Nanobody design against an Amycolatopsis deazaflavin-dependent oxidoreductase

The site on this nitroreductase-family enzyme mixes nonpolar side chains, including tryptophan, proline and methionine, with positively charged arginines. A binder has to cover the greasy parts while giving a partner to any charged or polar group it buries. All structures and binding outcomes here were computed from a model of the interface, and none was measured.

Target sequence: MDVRAMNAEMTAKLIDAPAEPPPEGGYALRVVETRGRRTGEPRRVPLAVVARDGGQYLVSPVRDRDWVENLLATPECALLSDGRREECRADPAGGGEAAGVVAAYLAAMSVPWAIRAFPVPQDATPAQILEHLPGMAVFRLSTVDTR

Starting nanobody (VHH): QVQLVESGGGLVQAGGSLRLSCAASGRSVSSFDMGWFRQAQGKEREFVATIVWSDGRTYYTNSVKGRFTISRDDATNTVYLQMNSLKPEDTAIYYCAAYKAPDDVEVAGPGVKMYWGQGTQVTVSS

Structure prediction before any mutation:
């Protein structure tokens, strides 16, 4: 089974399902809609949204994924669930904030292949994570006021 | 064509220890990640521990860290779960699992093909 088919299947399952907010220190799955860097067309991907210290975050174990590049080019995005659309902005996070988010992700994630993709052990300290952050991506989500 | 046979379950008092074993056989099984999941009555099956086939890295769910240890004997393709300091909350059917982690996954999701054993009951009495 290829990754694109897996992502499409999960997207279909999540997009209309009721969704509770991610618990503090945990995560919830959401469909994130980005804009394609080259085409400008909407792209949808199922991602974990991590909650920490009152913020919500997206995490990638590797920087060179399509959705990461899309957000770097166009930070406006949307969370889709329960037939609804929440407009958001995803700004890169770094330093201790990002390292803490990665640590929270690794501690809470219950899907072994998601954890396996990270270049650090599951019990890595924030200092160890900091050394590897350039190869990863962390985004802080904020709600966008619309008119 | 992967077969998994668990053993080592049973009844134990809180604070006690058990060691589960899972013998794996089948085509290319030496290149599968292996792990343990558990299912308590009335709950969904949950991840417990896994060991990566290529480098032996281990991952644990938070509630068992420091108490459970997963290990693998590559010569026999047998995976073990050493369970120490057992609590009544650890009572569940424990399933051995084998899977090929996807190489290029955008997201955590349940779409990976899993091979399962038949399960072994662990009961921890207070």
């Amino acid at each position: 089974m290829d990754v694109r088919a897996m992502n499409a299947e999960m997207t279909a399952k999540l997009i209309d399902a009721p969704a509770e907010p991610p618990p503090e220190g945990g995560y919830a799955l959401r469909v994130v809609e980005t804009r394609g860097r080259r085409t400008g067309e909407p792209r949808r991907v199922p991602l974990a949204v991590v909650a920490r210290d009152g913020g919500q975050y997206l995490v990638s174990p590797v920087r060179d994924r399509d959705w990461v590049e899309n957000l770097l080019a166009t930070p406006e995005c949307a969370l889709l669930s329960d037939g609804r659309r929440e407009e958001c902005r995803a700004d890169p996070a770094g330093g201790g904030e990002a390292a803490g988010v990665v640590a929270a992700y690794l501690a809470a994630m219950s899907v072994p292949w998601a954890i396996r993709a990270f270049p650090v052990p599951q019990d890595a300290t924030p200092a160890q994570i900091l050394e590897h952050l350039p190869g990863m991506a962390v985004f802080r989500l904020s709600t966008v006021d619309t008119r | 064509q992967v077969q998994l046979v668990e053993s080592g379950g049973g009844l134990v008092q809180a604070g006690g220890s058990l060691r589960l074993s899972c013998a794996a056989s089948g085509r290319s099984v030496s290149s599968f990640d292996m792990g343990w999941f558990r299912q308590a009555q009335g709950k969904e099956r949950e991840f417990v521990a896994t060991i990566v086939w290529s480098d032996g890295r281990t991952y644990y769910t938070n509630s068992v860290k420091g108490r459970f240890t997963i290990s693998r004997d590559d010569a026999t393709n047998t995976v073990y779960l050493q369970m120490n300091s057992l609590k009544p909350e650890d009572t569940a059917i424990y399933y051995c699992a084998a899977y090929k982690a996807p190489d290029d996954v955008e997201v955590a999701g349940p779409g990976v093909k899993m091979y399962w054993g038949q399960g072994t009951q662990v009961t921890v009495s207070s």

Numbering runs sequentially along each chain and follows no antibody scheme. In the starting model, the binder's CDR3 gathered around target Trp113 and reached toward Met6, Met10 and Trp67. Binder Phe47, Thr50 and Tyr99 lay against target Pro112, and Asp33 in CDR1 formed a salt bridge with target Arg116. Every swap was made in the binder, and each variant was built on and compared with the best design so far.

Variant 1. Y59S raised predicted affinity by a large margin. In CDR2, Tyr59 had lain across target Ile115, Arg116 and Gln122, whereas serine touched only Ile115. Binder Phe47 now reached Ile115 too, and binder Lys65 left Gln122. The ring may have been crowding this edge, so that removing it let the framework settle closer. The swap was carried forward.

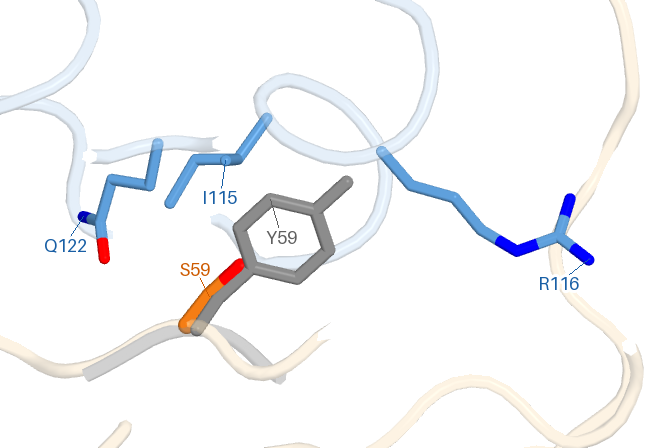
Y59S beside target Ile115, Arg116 and Gln122, with the old side chain gray, the new one orange and target residues blue, as in all close-ups. Only one of the repeated predictions is pictured each time, with dashes for its possible hydrogen bonds; the text counts only contacts that most of the models share.

Variant 2. With A101D, the nanobody was expected to be a much weaker binder. Ala101 in CDR3 had rested against target Arg116, and the aspartate variant could not be placed reliably on the target. An acid near an arginine looks attractive, but binder Asp33 already paired with this one. A larger, charged side chain may not have fitted where a methyl group did.

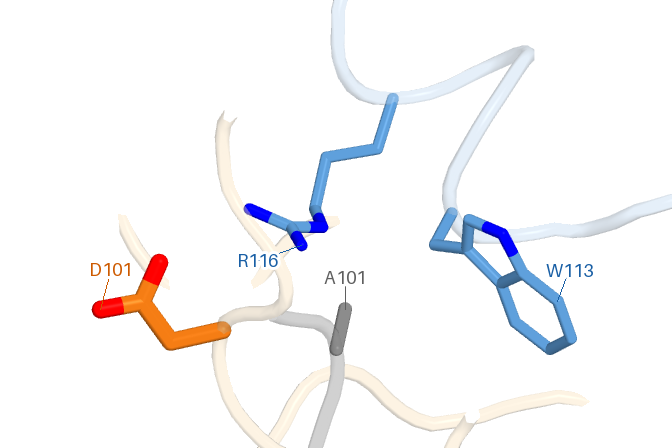
A101D with target Trp113 and Arg116.

Variant 3. P102L made the modelled interface deteriorate sharply. The CDR3 proline had contacted target Met6 and Trp113, and leucine left the binding orientation uncertain. Both residues are nonpolar, so the likelier causes were leucine's longer reach or the loss of proline's restraint on the loop.

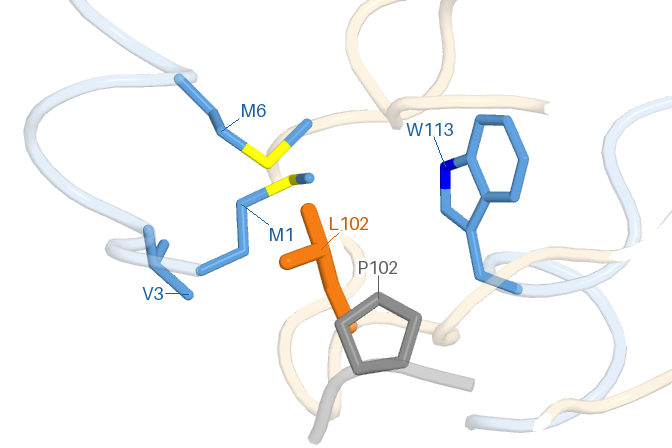
P102L with target Met1, Val3, Met6 and Trp113.

Variant 4. S59Y/D103H/V105A was expected to hurt binding badly. Tyr59 recovered its original contacts, while binder Phe47 lost target Ile115 and binder Arg57 lost its hydrogen bond to the backbone of target Phe118. In CDR3, position 103 merely traded a glancing contact with target Val3 for one with Arg65. Ala105 kept valine's backbone hydrogen bond to Arg65 but not its packing against Trp113. Undoing the first swap plausibly contributed, though the effects could not be separated.

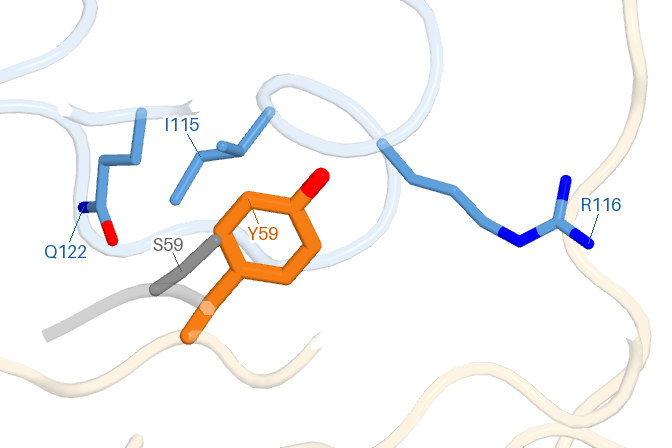
S59Y with target Ile115, Arg116 and Gln122.

Variant 5. Predicted affinity was far lower for S59Y/V105A/P110A. The return of Tyr59 again coincided with binder Phe47 leaving target Ile115. Ala105 only brushed the target, without the hydrogen bond to Arg65. Binder Pro110 in CDR3 had grazed target Met10 and Trp113, and its replacement made no consistent contact. Both CDR2 crowding and a looser CDR3 could have played a part.

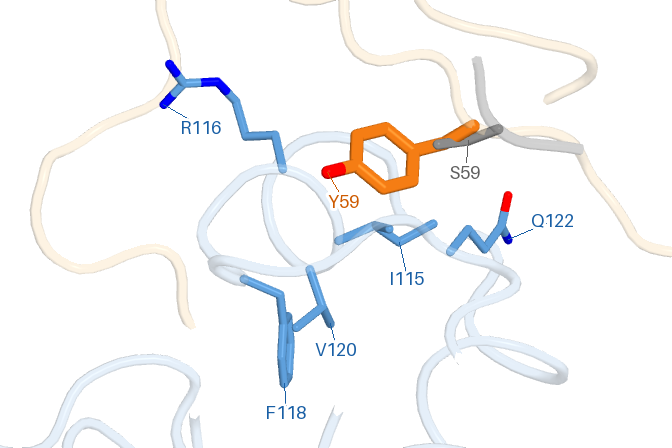
S59Y with target Ile115, Arg116, Phe118, Val120 and Gln122.

Variant 6. S59Y/D103P/A108T gave a much poorer modelled interface, with no dependable binding geometry. Binder Asp103 had scarcely met the target, but proline there would restrict the backbone. Ala108 in CDR3 had sat against target Met109 and Val111, where a branched threonine might fit poorly. With Tyr59 also back, no single cause stood out.

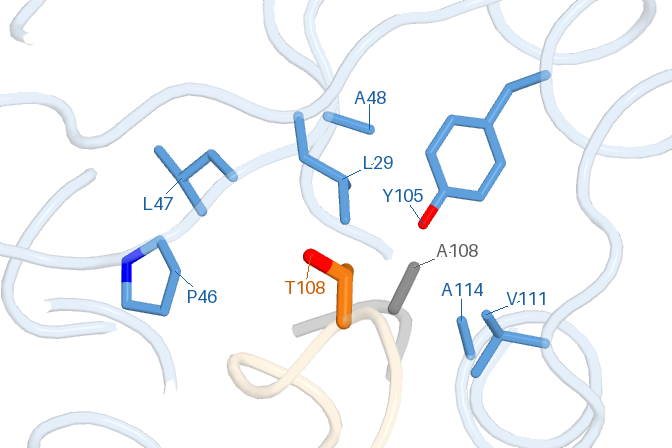
A108T with target Leu29, Pro46, Leu47, Ala48, Tyr105, Val111 and Ala114.

Variant 7. R57W/Y99L/D104I was expected to bind far more weakly, and its placement was unresolved. Arg57 in CDR2 had hydrogen-bonded to the backbone of target Arg116 and Phe118, despite lying near Arg116's positive charge. Tryptophan removed that repulsion but also the guanidinium donors. In CDR3, leucine replaced an aromatic ring that had covered target Pro112 and Trp113, while Asp104 had been peripheral. Either of the first two losses might have outweighed the added hydrophobicity.

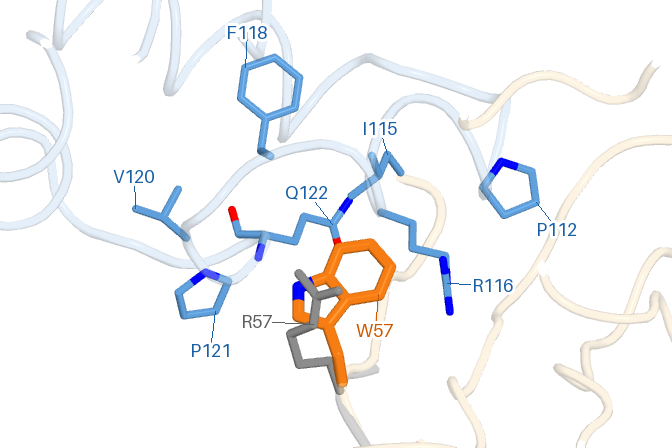
R57W, laid onto the earlier design's pose, with target Pro112, Ile115, Arg116, Phe118, Val120, Pro121 and Gln122.

Variant 8. D104V left predicted affinity about the same. The aspartate had only skimmed target Val3 and Arg65, and valine made firmer contact with Val3. This position apparently tolerated either chemistry, and the extra packing brought no evident benefit. The swap was not kept.

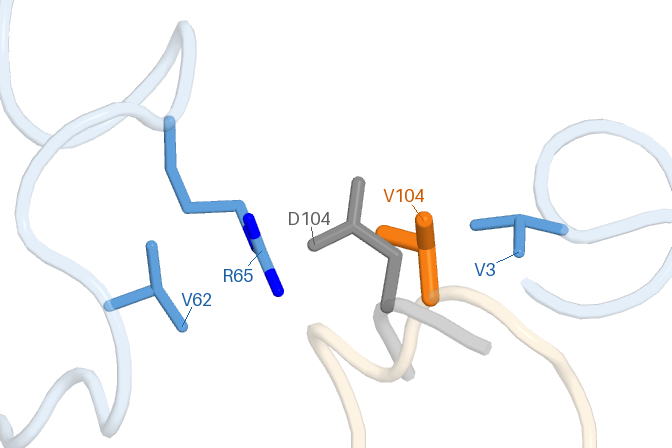
D104V with target Val3, Val62 and Arg65.

Variant 9. T50I was expected to hurt a great deal. Thr50 in CDR2 had pressed against target Pro112, and with isoleucine the model found no convincing arrangement. A more nonpolar residue might seem to suit proline, but binder Phe47 and Tyr99 already shared this spot. There may have been too little room, or the threonine hydroxyl may have supported the binder's own structure.

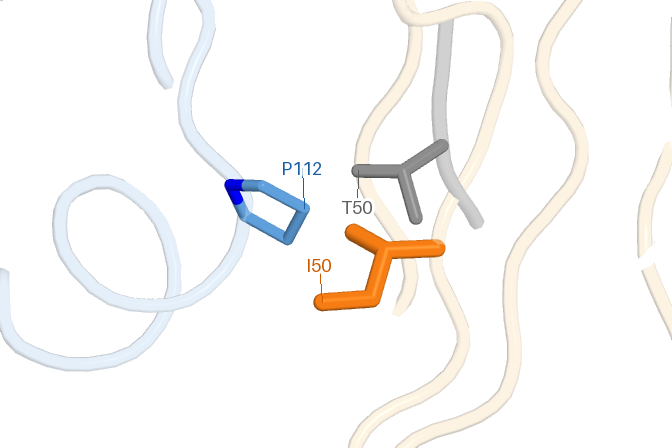
T50I with target Pro112.

Variant 10. The modelled interface deteriorated severely with A101M/V105I/E106R, and no trustworthy complex emerged. Glu106 in CDR3 had formed a salt bridge with target Arg65, hydrogen-bonded to Trp67 and touched Asn7 and Val45. Arginine would put like charges together there. The other swaps added bulk beside target Arg116 and Trp113, so charge reversal was only one candidate explanation.

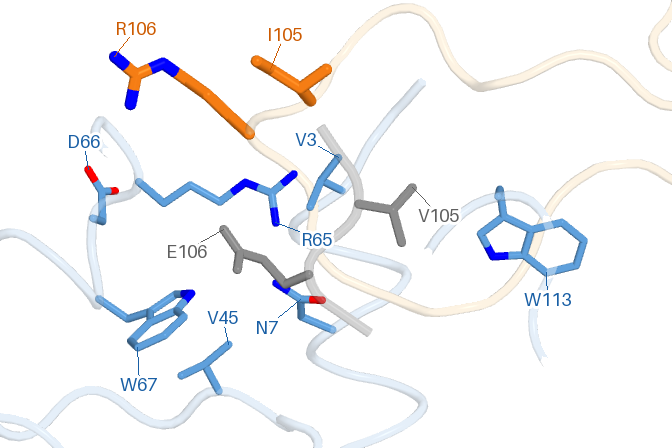
E106R/V105I, laid onto the earlier design's pose, with target Val3, Asn7, Val45, Arg65, Asp66, Trp67 and Trp113.

Variant 11. S59M/A101Y/E106Y also had much lower predicted affinity and an uncertain position on the target. It enlarged the small residues facing target Ile115 and Arg116, and removed the acid that paired with target Arg65. Aspartate, methionine and tyrosine at binder position 101 had now all accompanied large losses. That suggested limited space, although only aspartate was tested alone.

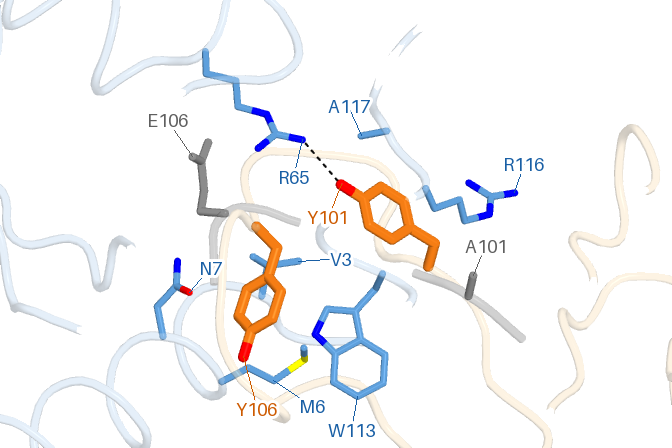
E106Y/A101Y with target Val3, Met6, Asn7, Arg65, Trp113, Arg116 and Ala117.

Variant 12. V105A/A108S/P110A was expected to be a stronger binder. The nanobody shifted on the target, with Ala105 retaining both the backbone hydrogen bond to target Arg65 and packing against Trp113. Position 108 moved from target Met109 and Val111 to Met10, and Ala110 grazed Met6 and Asn7. Binder Val107 gained target Met109, and the backbone of binder Glu106 hydrogen-bonded to Trp113. In exchange, binder Phe47, Ala101 and Pro102 lost target Ile115, Arg116 and Met6, respectively.

Two of these swaps had appeared in variant 5, with Tyr59 and without Ser108, so their value seemed to depend on context. Together, the three may have let CDR3 reseat itself. All were carried forward into the new best design so far.

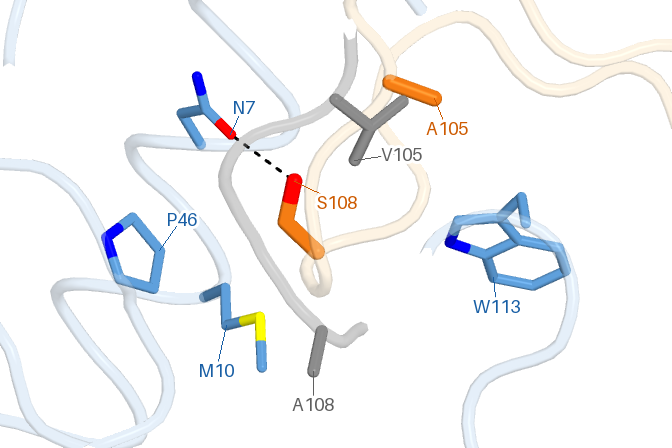
A108S/V105A, with the old binder laid onto the new pose, beside target Asn7, Met10, Pro46 and Trp113.

Variant 13. V107T lowered predicted affinity steeply. Binder Val107 in CDR3 had nestled against target Leu29, Leu47 and Met109, but threonine only brushed Asn7, Pro46 and Leu47. Binder Ala105 and Glu106 lost their interactions with target Trp113, and binder Lys65 lost a hydrogen bond to the backbone of target Ala107. New contacts from binder Ala101 and Pro102 did not compensate. Since threonine is close to valine in shape, the likely problem was a hydroxyl in a nonpolar patch.

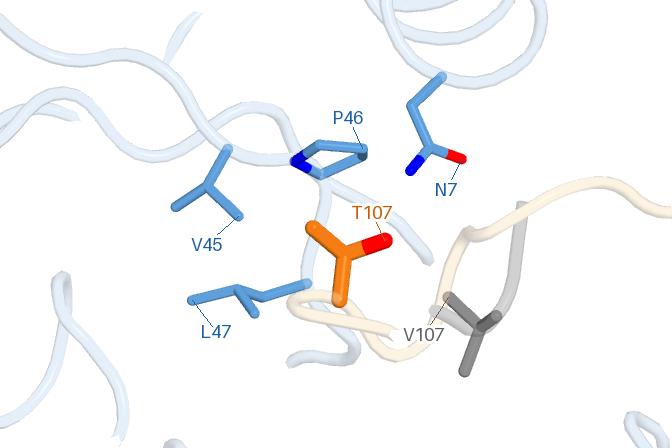
V107T, with the old binder laid onto the new pose, beside target Asn7, Val45, Pro46 and Leu47.

Variant 14. S59Y/V107P/A110S was expected to weaken binding greatly. Pro107 kept target Met109, gained Ala48 and Ala114, and made a backbone hydrogen bond to Trp113, but gave up Leu29 and Leu47. Binder Ser110 settled against target Asn7, and Tyr59 again reached Arg116. The hydrogen bonds from binder Lys65 and Ala105 disappeared. Proline may have redirected the loop, although the tyrosine confounded that reading.

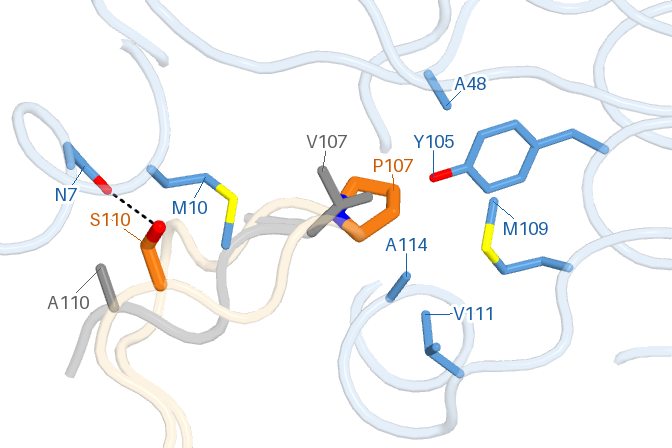
V107P/A110S with target Asn7, Met10, Ala48, Tyr105, Met109, Val111 and Ala114.

Variant 15. For D103N/A105I/S108E, the modelled interface was far worse. The binder moved, and neither Asn103 nor Glu108 held a lasting contact, whereas Ser108 had touched target Met10. Ile105 preserved alanine's interactions, but binder Val107 lost target Leu29, and the hydrogen bonds from binder Lys65 and Glu106 to target Ala107 and Trp113 broke. A long, charged residue beside nonpolar surface may have helped to displace CDR3.

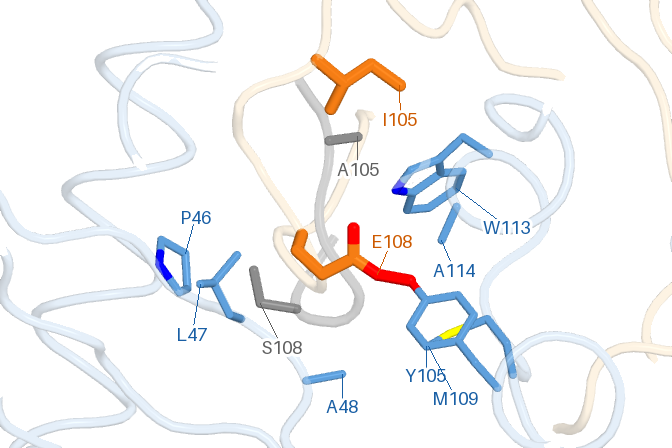
S108E/A105I, with the old binder laid onto the new pose, beside target Pro46, Leu47, Ala48, Tyr105, Met109, Trp113 and Ala114.

Variant 16. S59Y/S108I/G111L produced a large drop in predicted affinity. In a shifted complex, Ile108 reached target Leu29 and Leu47, previously covered by binder Val107. Leu111 in CDR3 met target Glu9 and Met10, where glycine had only skimmed Val3. However, binder Asp33 lost its packing against target Arg116, and binder Arg57 and Lys65 lost hydrogen bonds to the target backbone. The new nonpolar contacts seemed to come at the expense of the existing fit.

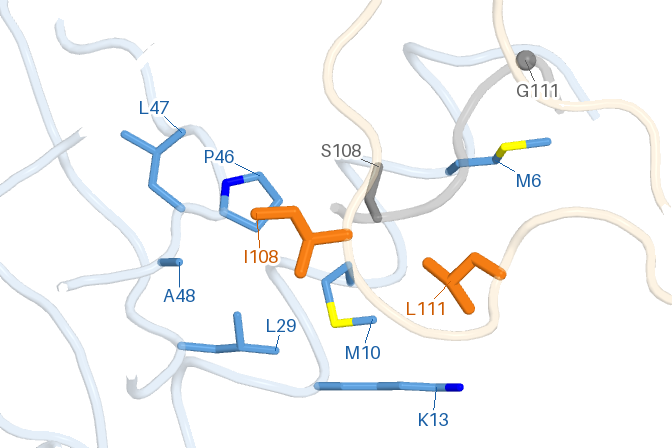
S108I/G111L with target Met6, Met10, Lys13, Leu29, Pro46, Leu47 and Ala48.

Variant 17. S59Y/S108V/G109P was expected to be a far weaker binder, and the model could not settle on its placement. Besides restoring the tyrosine, it put a branched residue where serine had met target Met10. It also stiffened CDR3 at Gly109, which had lightly touched target Met6 and Trp113. The loop may have needed a backbone shape that proline cannot adopt, but this was not tested alone.

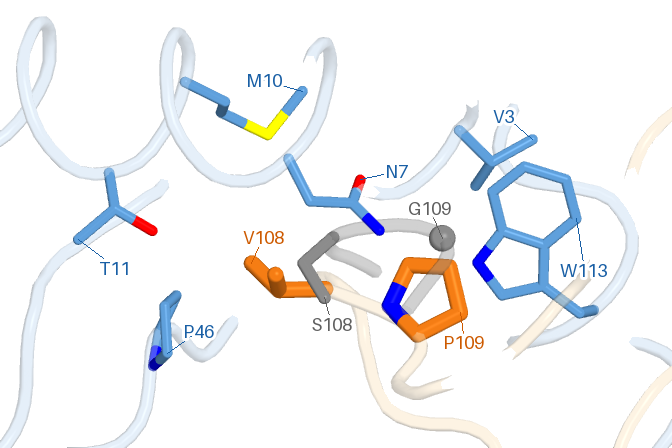
S108V/G109P with target Val3, Asn7, Met10, Thr11, Pro46 and Trp113.

The best design overall was variant 12, which carried Y59S/V105A/A108S/P110A relative to the start. Its predicted affinity was far higher than the starting nanobody's, though its modelled interface was only moderately confident.

Final sequence: QVQLVESGGGLVQAGGSLRLSCAASGRSVSSFDMGWFRQAQGKEREFVATIVWSDGRTSYTNSVKGRFTISRDDATNTVYLQMNSLKPEDTAIYYCAAYKAPDDAEVSGAGVKMYWGQGTQVTVSS

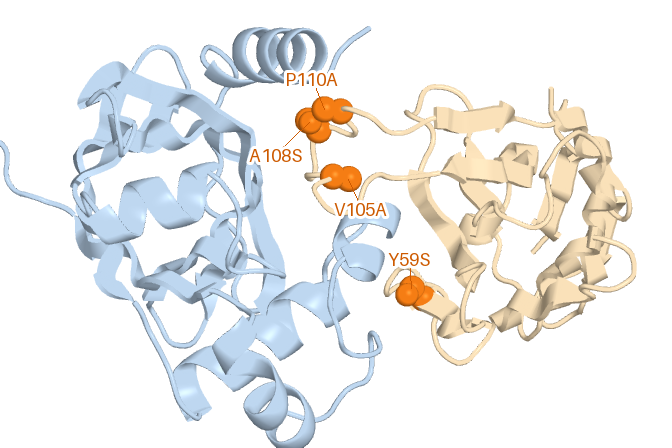
The whole final complex, with the target pale blue, the binder pale orange and side chains that differ from the start as orange spheres.

The predictions favored a binder that enclosed target Pro112 and Trp113. Binder Phe37, Phe47, Thr50 and Tyr99 met the proline, while Tyr99, Ala101, Ala105, Val112 and Met114 surrounded the tryptophan. Nonpolar Val107 covered target Leu29, Leu47 and Met109. Polar support came from binder Asp33 pairing with target Arg116, Arg57 and Lys65 bonding to the target backbone, and the backbone at binder positions 60, 105 and 106.

Elsewhere in the binder, the predictions favored compact side chains: serine at 59, threonine at 50, alanine at 101 and proline at 102, each supported by a single swap. Ala105, Ser108 and Ala110 were favored only as a set, and position 104 accepted either aspartate or valine. The clearest things to avoid were tyrosine at 59, extra bulk at 50, 101 or 102, and a hydroxyl at 107. Replacing Arg57, Tyr99 or Glu106, enlarging residue 108 and adding prolines to CDR3 were also disfavored, though only in combination with other swaps.